Nanobody mutations against CueR

The target is the HTH-type transcriptional regulator CueR from an unclassified Limnohabitans.

Target sequence: MRISELSAKTQVSVHRLRRYEAAGLIVSQRLPNGYRDYDEKTVRLVVFIAMSREMGFSLPFIAEYVPKFQSGQLTPQDMIEAIQQRVADIDQVIAEHQALRKKLIDHIGWFKNKQRKSK

Starting nanobody, numbered sequentially along the chain: QVQLVESGGGVVQPGRSLRLSCAASGFTFSLVIMGWYRQAPGKQRELVAYIKPTTGDTRYADSVKGRFTISRDNSKNTMYLQMNSLKPEDTAVYYCARPNSSPYGENYWGQGTQVTVSS

Predicted structure:
Amino acid sequence: MRISELSAKTQVSVHRLRRYEAAGLIVSQRLPNGYRDYDEKTVRLVVFIAMSREMGFSLPFIAEYVPKFQSGQLTPQDMIEAIQQRVADIDQVIAEHQALRKKLIDHIGWFKNKQRKSK
Amino acid sequence: QVQLVESGGGVVQPGRSLRLSCAASGFTFSLVIMGWYRQAPGKQRELVAYIKPTTGDTRYADSVKGRFTISRDNSKNTMYLQMNSLKPEDTAVYYCARPNSSPYGENYWGQGTQVTVSS
């Protein structure tokens, strides 16, 4: 199928499909006329990638799961493992922002004290 | 605070072995992928190996397959790299890493440990 049909079947824009191909996650076959052809198995793969992107996974991270997905060997345990890391990475960002927020509040106090002493 | 502390580097003759360790703290080690990267003088940092937390799935750079073995002990929050049949081209600073699952986050890095393989 052509990229426009793949886009319609998956509800993923042509622009995003080109990014997936440039990242090596999906492949096409060059036809003799120079057009790119995508097989029917690519539809399911694109849906998998798009759903993973909605959960906030990077394309490099998704790429480590694509071989198991394509071979039918991707288990619920594999997905739980990936999602648990996604949550752990979010928790780390929350902790870092909380620490920064505290530092900023402390700095406000320091400058308010300087204002009082300058009078 | 994510802390990654490498140890076990040194100077060895070609054909010998070294074992690197990475002690991790400040996060739930058993939930995240861990990896080893290396940077030789004048070169870009490259992936050596990584290991998934629950499935135990591993991936190796082609240049180290069959010679290096990554492992982890989740009970000790420690990752290891067993380096056998060392070659001069393995000379580099080796970094412990926690890869980030997000496209907007950076990996977490240790300070590195020097491995020098020379006759």
């Amino acid at each position: 199928m052509r990229i426009s049909e793949l886009s319609a079947k998956t509800q993923v824009s042509v622009h995003r499909l080109r990014r997936y191909e440039a990242a090596g996650l999906i492949v096409s076959q060059r036809l003799p006329n120079g057009y790119r052809d995508y097989d029917e198995k690519t539809v399911r793969l694109v849906v998998f990638i798009a759903m993973s992107r909605e959960m906030g996974f990077s394309l490099p991270f998704i790429a480590e799961y694509v071989p198991k997905f394509q071979s039918g060997q991707l288990t619920p345990q594999d997905m739980i493992e990936a999602i648990q890391q996604r949550v752990a990475d979010i928790d780390q960002v929350i902790a870092e922002h909380q620490a920064l927020r505290k530092k900023l509040i402390d700095h406000i106090g320091w400058f308010k004290n300087k204002q009082r002493k300058s009078k | 605070q994510v802390q990654l502390v490498e140890s076990g580097g040194g100077v060895v003759q070609p054909g010998r072995s070294l074992r690197l360790s990475c002690a991790a703290s400040g996060f739930t080690f058993s939930l995240v992928i861990m990896g080893w990267y290396r940077q030789a003088p004048g070169k870009q940092r490259e992936l050596v190996a990584y290991i998934k937390p629950t499935t135990g799935d591993t991936r190796y750079a082609d240049s180290v397959k069959g010679r290096f073995t990554i492992s982890r002990d989740n009970s000790k929050n420690t990752m290891y790299l067993q380096m056998n049949s060392l070659k001069p081209e393995d000379t580099a600073v080796y970094y412990c890493a926690r890869p980030n699952s997000s496209p907007y986050g950076e990996n977490y890095w240790g300070q590195g440990t020097q491995v020098t393989v020379s006759s």

All structures and binding outcomes here are computed, and none has been measured.

1. With the starting nanobody as the template, the mutations are T to S at position 54, T to G at 55, S to A at 101 and P to E at 103. Both threonines hydrogen-bond to target E81, while binder S101 bonds to target S58 and D89, and binder P103 rests against that same S58. Computed binding goes down sharply. The mutant cannot be placed reliably on the target, so no single mutation can be blamed.

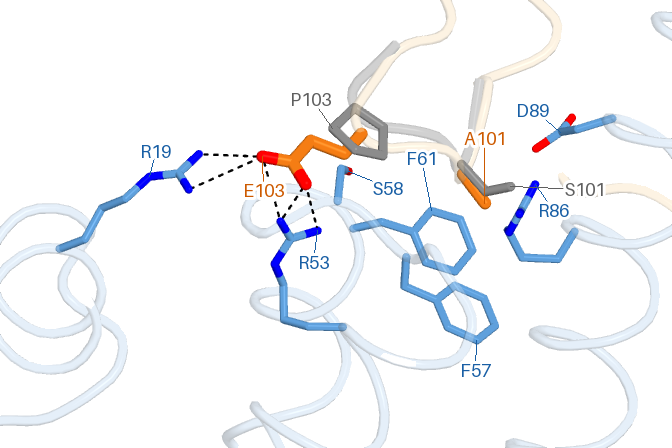
S to A at 101 and P to E at 103 near target R53, S58 and D89, with old side chains gray, new ones orange and target residues blue. Each close-up shows one of several predicted models, with close polar atoms joined by dashes; only those that persist from model to model count as bonds in the text.

2. This mutant has I to A at position 33, T to S at 54, N to P at 100 and S to A at 101. Binder I33 and S101 both lie against target F61, which binder N100 only grazes, and binder T54 touches target Q77 and E81. Computed binding falls a long way, and no dependable complex emerges. Lost packing or a constrained CDR3 backbone could be responsible.

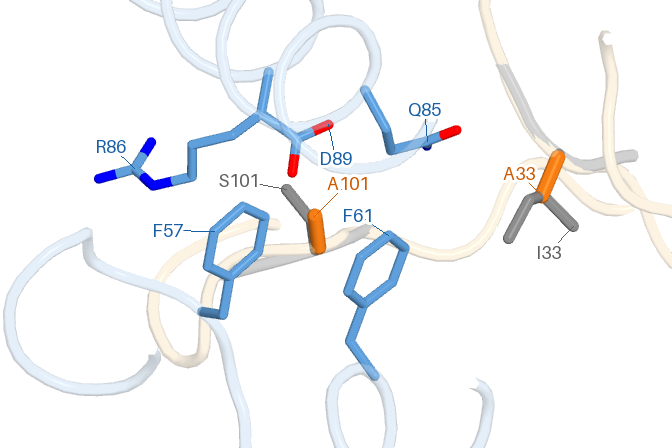
S to A at 101 and I to A at 33, with target F61, Q85 and D89.

3. The mutations are Y to N at position 50, K to Y at 52, D to Q at 57 and S to V at 101. Template Y50 and K52 hydrogen-bond to target E64, template D57 pairs with target K68, and the serine bonds to target D89. The result is a large drop in computed binding. The binding geometry is uncertain, but replacing several polar partners together is a plausible cause.

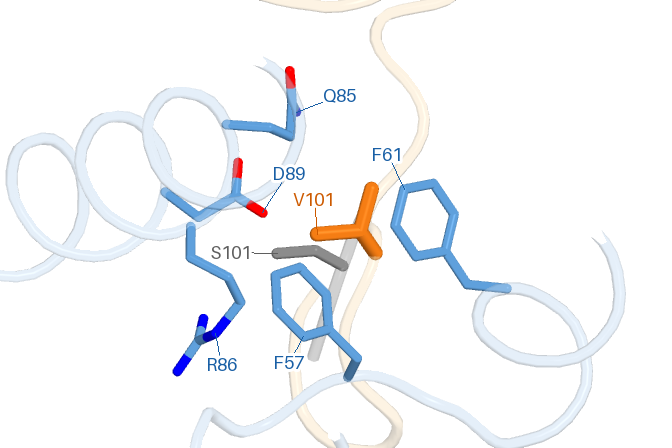
S to V at 101 among target F57, F61, R86 and D89.

4. Next come L to T at position 31, P to N at 53, S to G at 101 and S to Y at 102. On the target, the leucine touches Q84, the proline meets E81, and both serines sit near S58 and R86, the second only loosely. Computed binding goes far down. Without a trustworthy model of the complex, contacts cannot explain the loss.

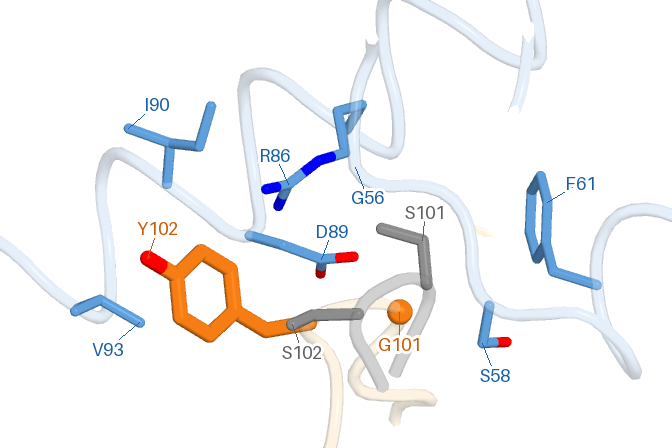
S to G at 101 and S to Y at 102, with target G56, S58, R86 and D89.

5. P to E at position 103 replaces a CDR3 proline that leans on target S58. Computed binding stays about level, and the template is kept. The glutamate makes a salt bridge with target R53, while binder Y108 loses its hydrogen bond to target E96. The gain and the loss may cancel.

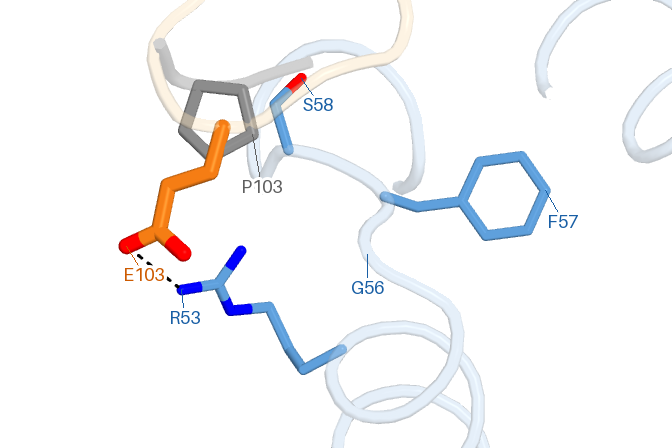
P to E at 103 beside target R53, G56, F57 and S58.

6. This mutant combines V to Q at position 32, I to Q at 33, K to I at 52 and T to N at 54. The original CDR1 pair contacts target Q85, and the CDR2 pair contacts target E81. Computed binding drops steeply, with no reliable placement. Making nonpolar packing residues polar may hurt, as may removing a positive charge beside acidic target residues.

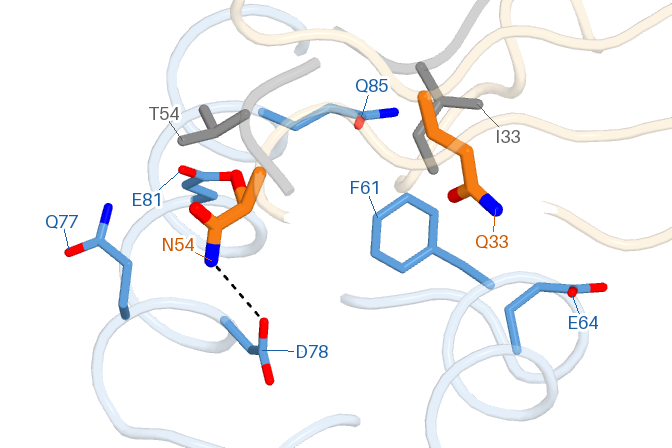
T to N at 54 and I to Q at 33, with target F61, Q77, E81 and Q85.

7. P to G at position 53 removes a CDR2 ring that rests against target E81. Computed binding goes down heavily, and the model settles on no convincing arrangement. Proline restricts the backbone whereas glycine frees it, so the ring probably helps shape the loop that presents binder T54 and T55 to that glutamate.

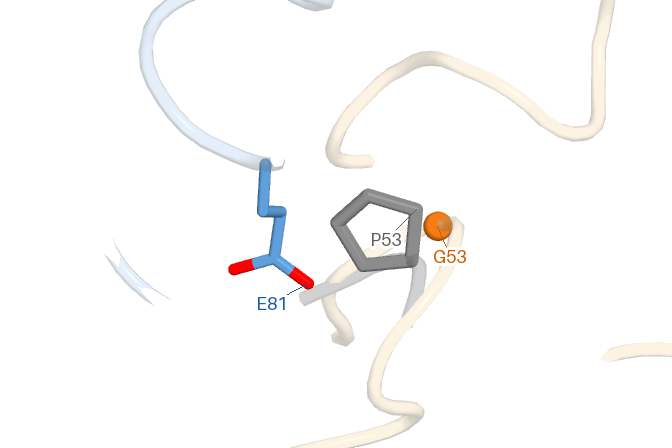
P to G at 53 next to target E81.

8. The mutations are Y to R at position 50, T to S at 55, P to R at 99 and P to E at 103. The old residues contact target E64, E81, Q85 and S58, respectively. Computed binding goes up, and this mutant becomes the template. Both arginines form salt bridges with target E64, and binder S55 keeps the hydrogen bonds to target E81. Binder E103 pairs with target R53 and bonds backbone to backbone with target G56. Better charge matching is the likely reason, though the credit belongs to the set: the glutamate alone made little difference in mutant 5.

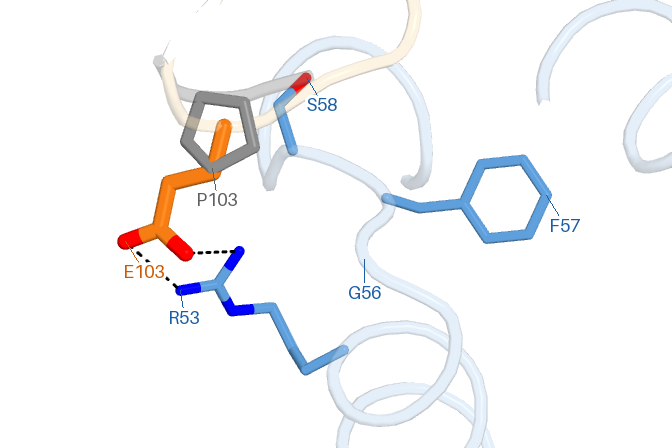
P to E at 103, shown with target R53, G56, F57 and S58.

9. S to K at position 102 changes a residue that only brushes target G56, S58, R86 and D89. Computed binding goes down. The lysine has the same faint contacts, so these do not explain the result, although a positive charge near target R86 could be unfavorable.

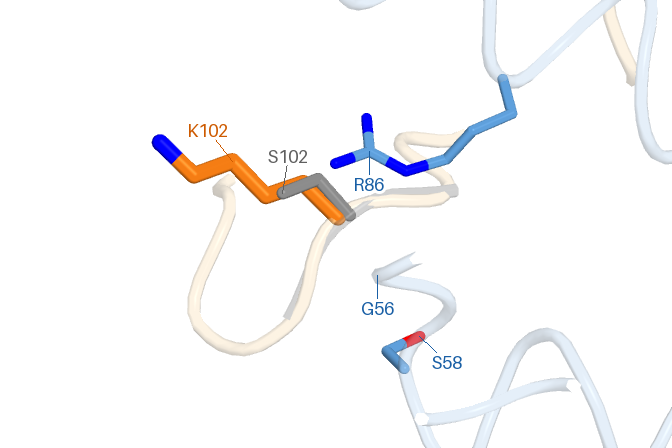
S to K at 102 near target G56, S58 and R86.

10. L to S at position 31 shortens a CDR1 side chain lying against target Q84 and A88. There is little change in computed binding, so the template keeps its leucine. The serine hardly reaches those residues, while binder R98 gains a hydrogen bond to the backbone of target A88. The leucine's packing seems either minor or easily compensated.

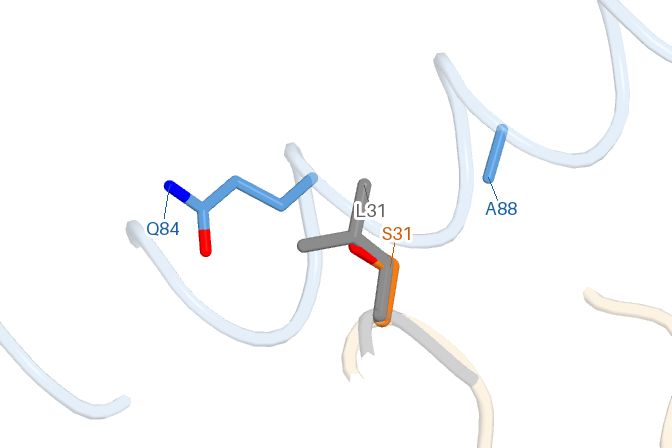
L to S at 31 beside target Q84 and A88.

11. This mutant carries V to I at position 32, P to V at 53, R to Y at 59 and E to R at 103. The valine and proline touch target Q85 and E81, while the arginine and glutamate form salt bridges with target E64 and R53. Down goes computed binding, by a wide margin, and the complex is poorly defined. Losing the proline may suffice, and the charge reversal near target R53 could add repulsion.

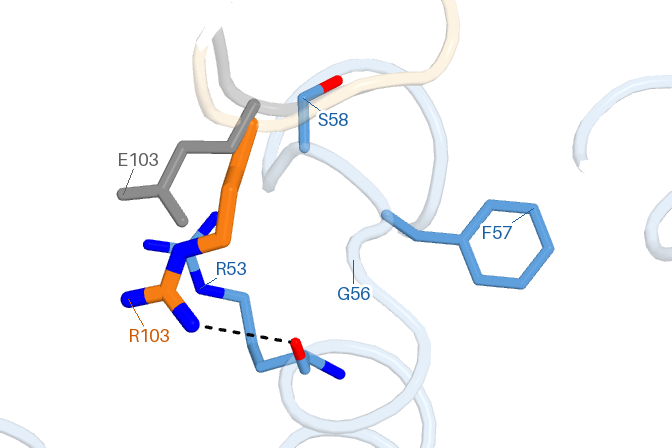
E to R at 103, with target R53, G56, F57 and S58.

12. P to K at position 53 puts a positive side chain where the ring meets target E81. Computed binding falls sharply. The lysine hydrogen-bonds to target Q84 and the backbone of target E81, but forms no salt bridge. Meanwhile binder K52 loses its packing against that glutamate, and binder T54 its backbone bond to it. As with glycine, a disturbed loop shape is the likely cost.

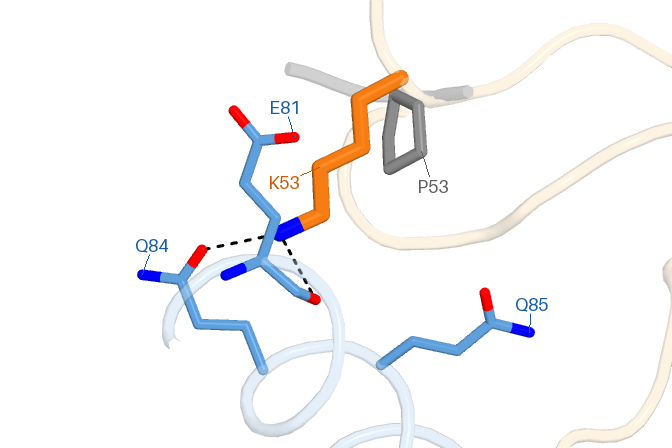
P to K at 53 among target E81, Q84 and Q85.

13. T to S at position 54 removes a methyl group from a residue that touches target E81 and bonds to it through the backbone. Computed binding rises, and the serine joins the template. Those contacts persist, and binder I33 now also reaches target E64. An unbranched side chain may let the loop settle more comfortably, though the local contacts show no clear cause.

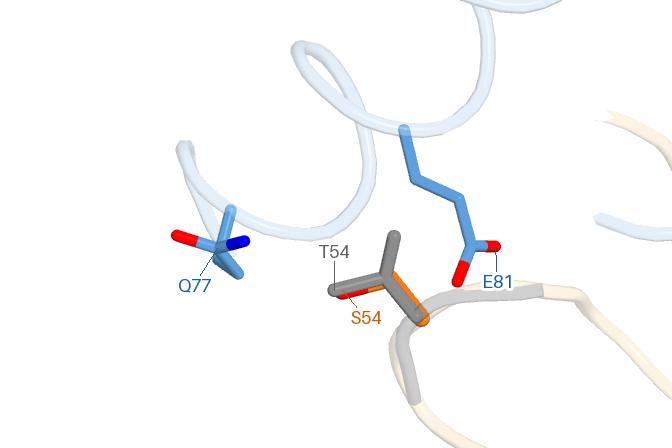
T to S at 54 beside target Q77 and E81.

14. The mutations are K to R at position 52, S to L at 54, R to I at 99 and E to P at 106. Binder K52 contacts target E64, Y65 and E81, the serine touches target E81, the arginine pairs with target E64, and binder E106 has no steady partner. Computed binding goes down greatly. Binder R52 forms salt bridges with both target glutamates but lacks the lysine's bond to the backbone of target E64, and binder I99 cannot make a salt bridge. Either loss could contribute.

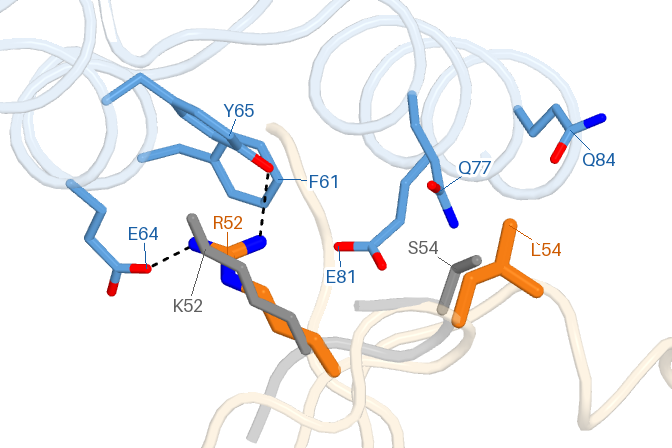
K to R at 52 and S to L at 54, with target E64, Y65 and E81.

15. Here the mutations are R to Y at position 50, D to T at 57, R to I at 99 and S to A at 101. The arginines pair with target E64 and the aspartate with target K68, while the serine hydroxyl bonds to target D89. A steep fall in computed binding follows. Those salt bridges and the hydroxyl bond disappear, although binder Y50 hydrogen-bonds to target E64 and binder I99 and A101 keep their backbone bonds. The lost polar interactions probably matter, but their shares cannot be separated.

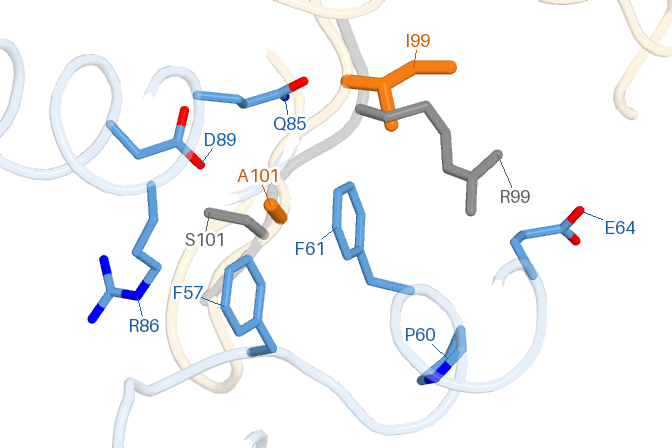
S to A at 101 and R to I at 99, with target F61, E64, Q85 and D89.

16. K to R at position 52 is now made alone. The lysine lies against target E64, Y65 and E81 and bonds to the backbone of the first. Computed binding goes far down. The arginine gains salt bridges with both glutamates and a hydrogen bond to target Y65, but the backbone bond is lost, as is the contact between binder I33 and target E64. The contacts do not readily explain so large a drop. Perhaps the bulkier arginine tip fits this spot poorly.

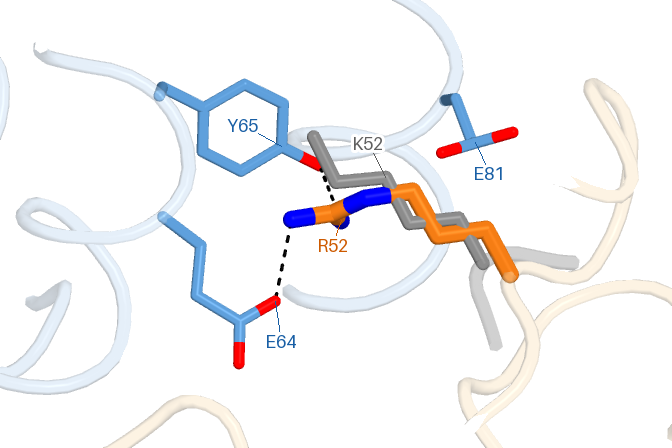
K to R at 52 among target E64, Y65 and E81.

17. I to M at position 33 changes a CDR1 residue that touches target F61 and E64 and bonds through its backbone to target Q85. Computed binding goes up, and the mutation is carried forward. Methionine keeps these contacts and adds target Y65, while binder L31 loses its packing against target Q84. The longer, flexible side chain probably fills this aromatic patch better.

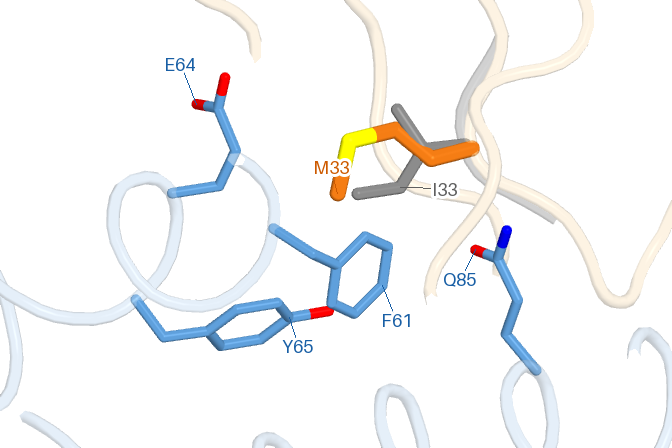
I to M at 33, with target F61, E64, Y65 and Q85.

Mutant 17 is the best design overall, with computed binding far above the start. It carries I to M at position 33, Y to R at 50, T to S at 54 and 55, P to R at 99 and P to E at 103.

Final nanobody: QVQLVESGGGVVQPGRSLRLSCAASGFTFSLVMMGWYRQAPGKQRELVARIKPSSGDTRYADSVKGRFTISRDNSKNTMYLQMNSLKPEDTAVYYCARRNSSEYGENYWGQGTQVTVSS

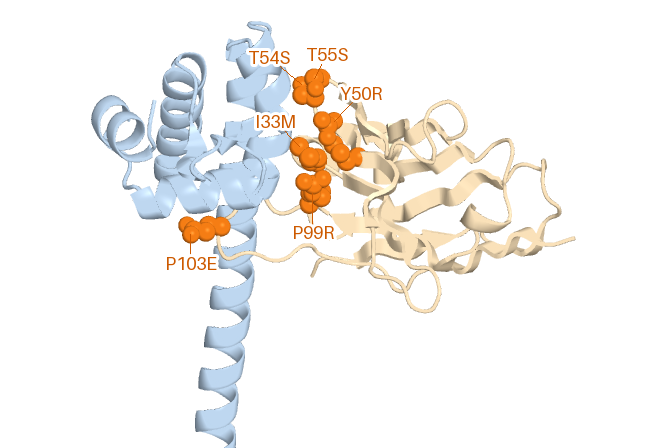
The final complex, with the target pale blue, the binder pale orange and side chains that differ from the start as orange spheres.

The predictions favor a binder that matches the charges on this largely acidic, helical surface. Binder arginines at 50, 59 and 99 surround target E64, and binder R98 pairs with target D89. Acidic binder residues at 57 and 103 meet target K68 and R53. Support for these pairings comes from modelled contacts and combined mutations, so their individual worth is uncertain.

Single mutations favor methionine at binder position 33, against target F61 and Y65, and lysine, proline and serine at 52, 53 and 54, beside target E81. Binder S55 hydrogen-bonds to that glutamate too. Small, polar S101 on the binder fits against target F57, F61 and R86 and bonds to target D89, and every mutant replacing it fares far worse, though always with other mutations present. Binder position 31 appears more tolerant.

The predictions argue against replacing binder P53, putting arginine at 52 or putting lysine at 102. Extra hydrogen bonds and salt bridges do not by themselves raise computed binding, and they seem to help only when the existing fit of the loops is preserved.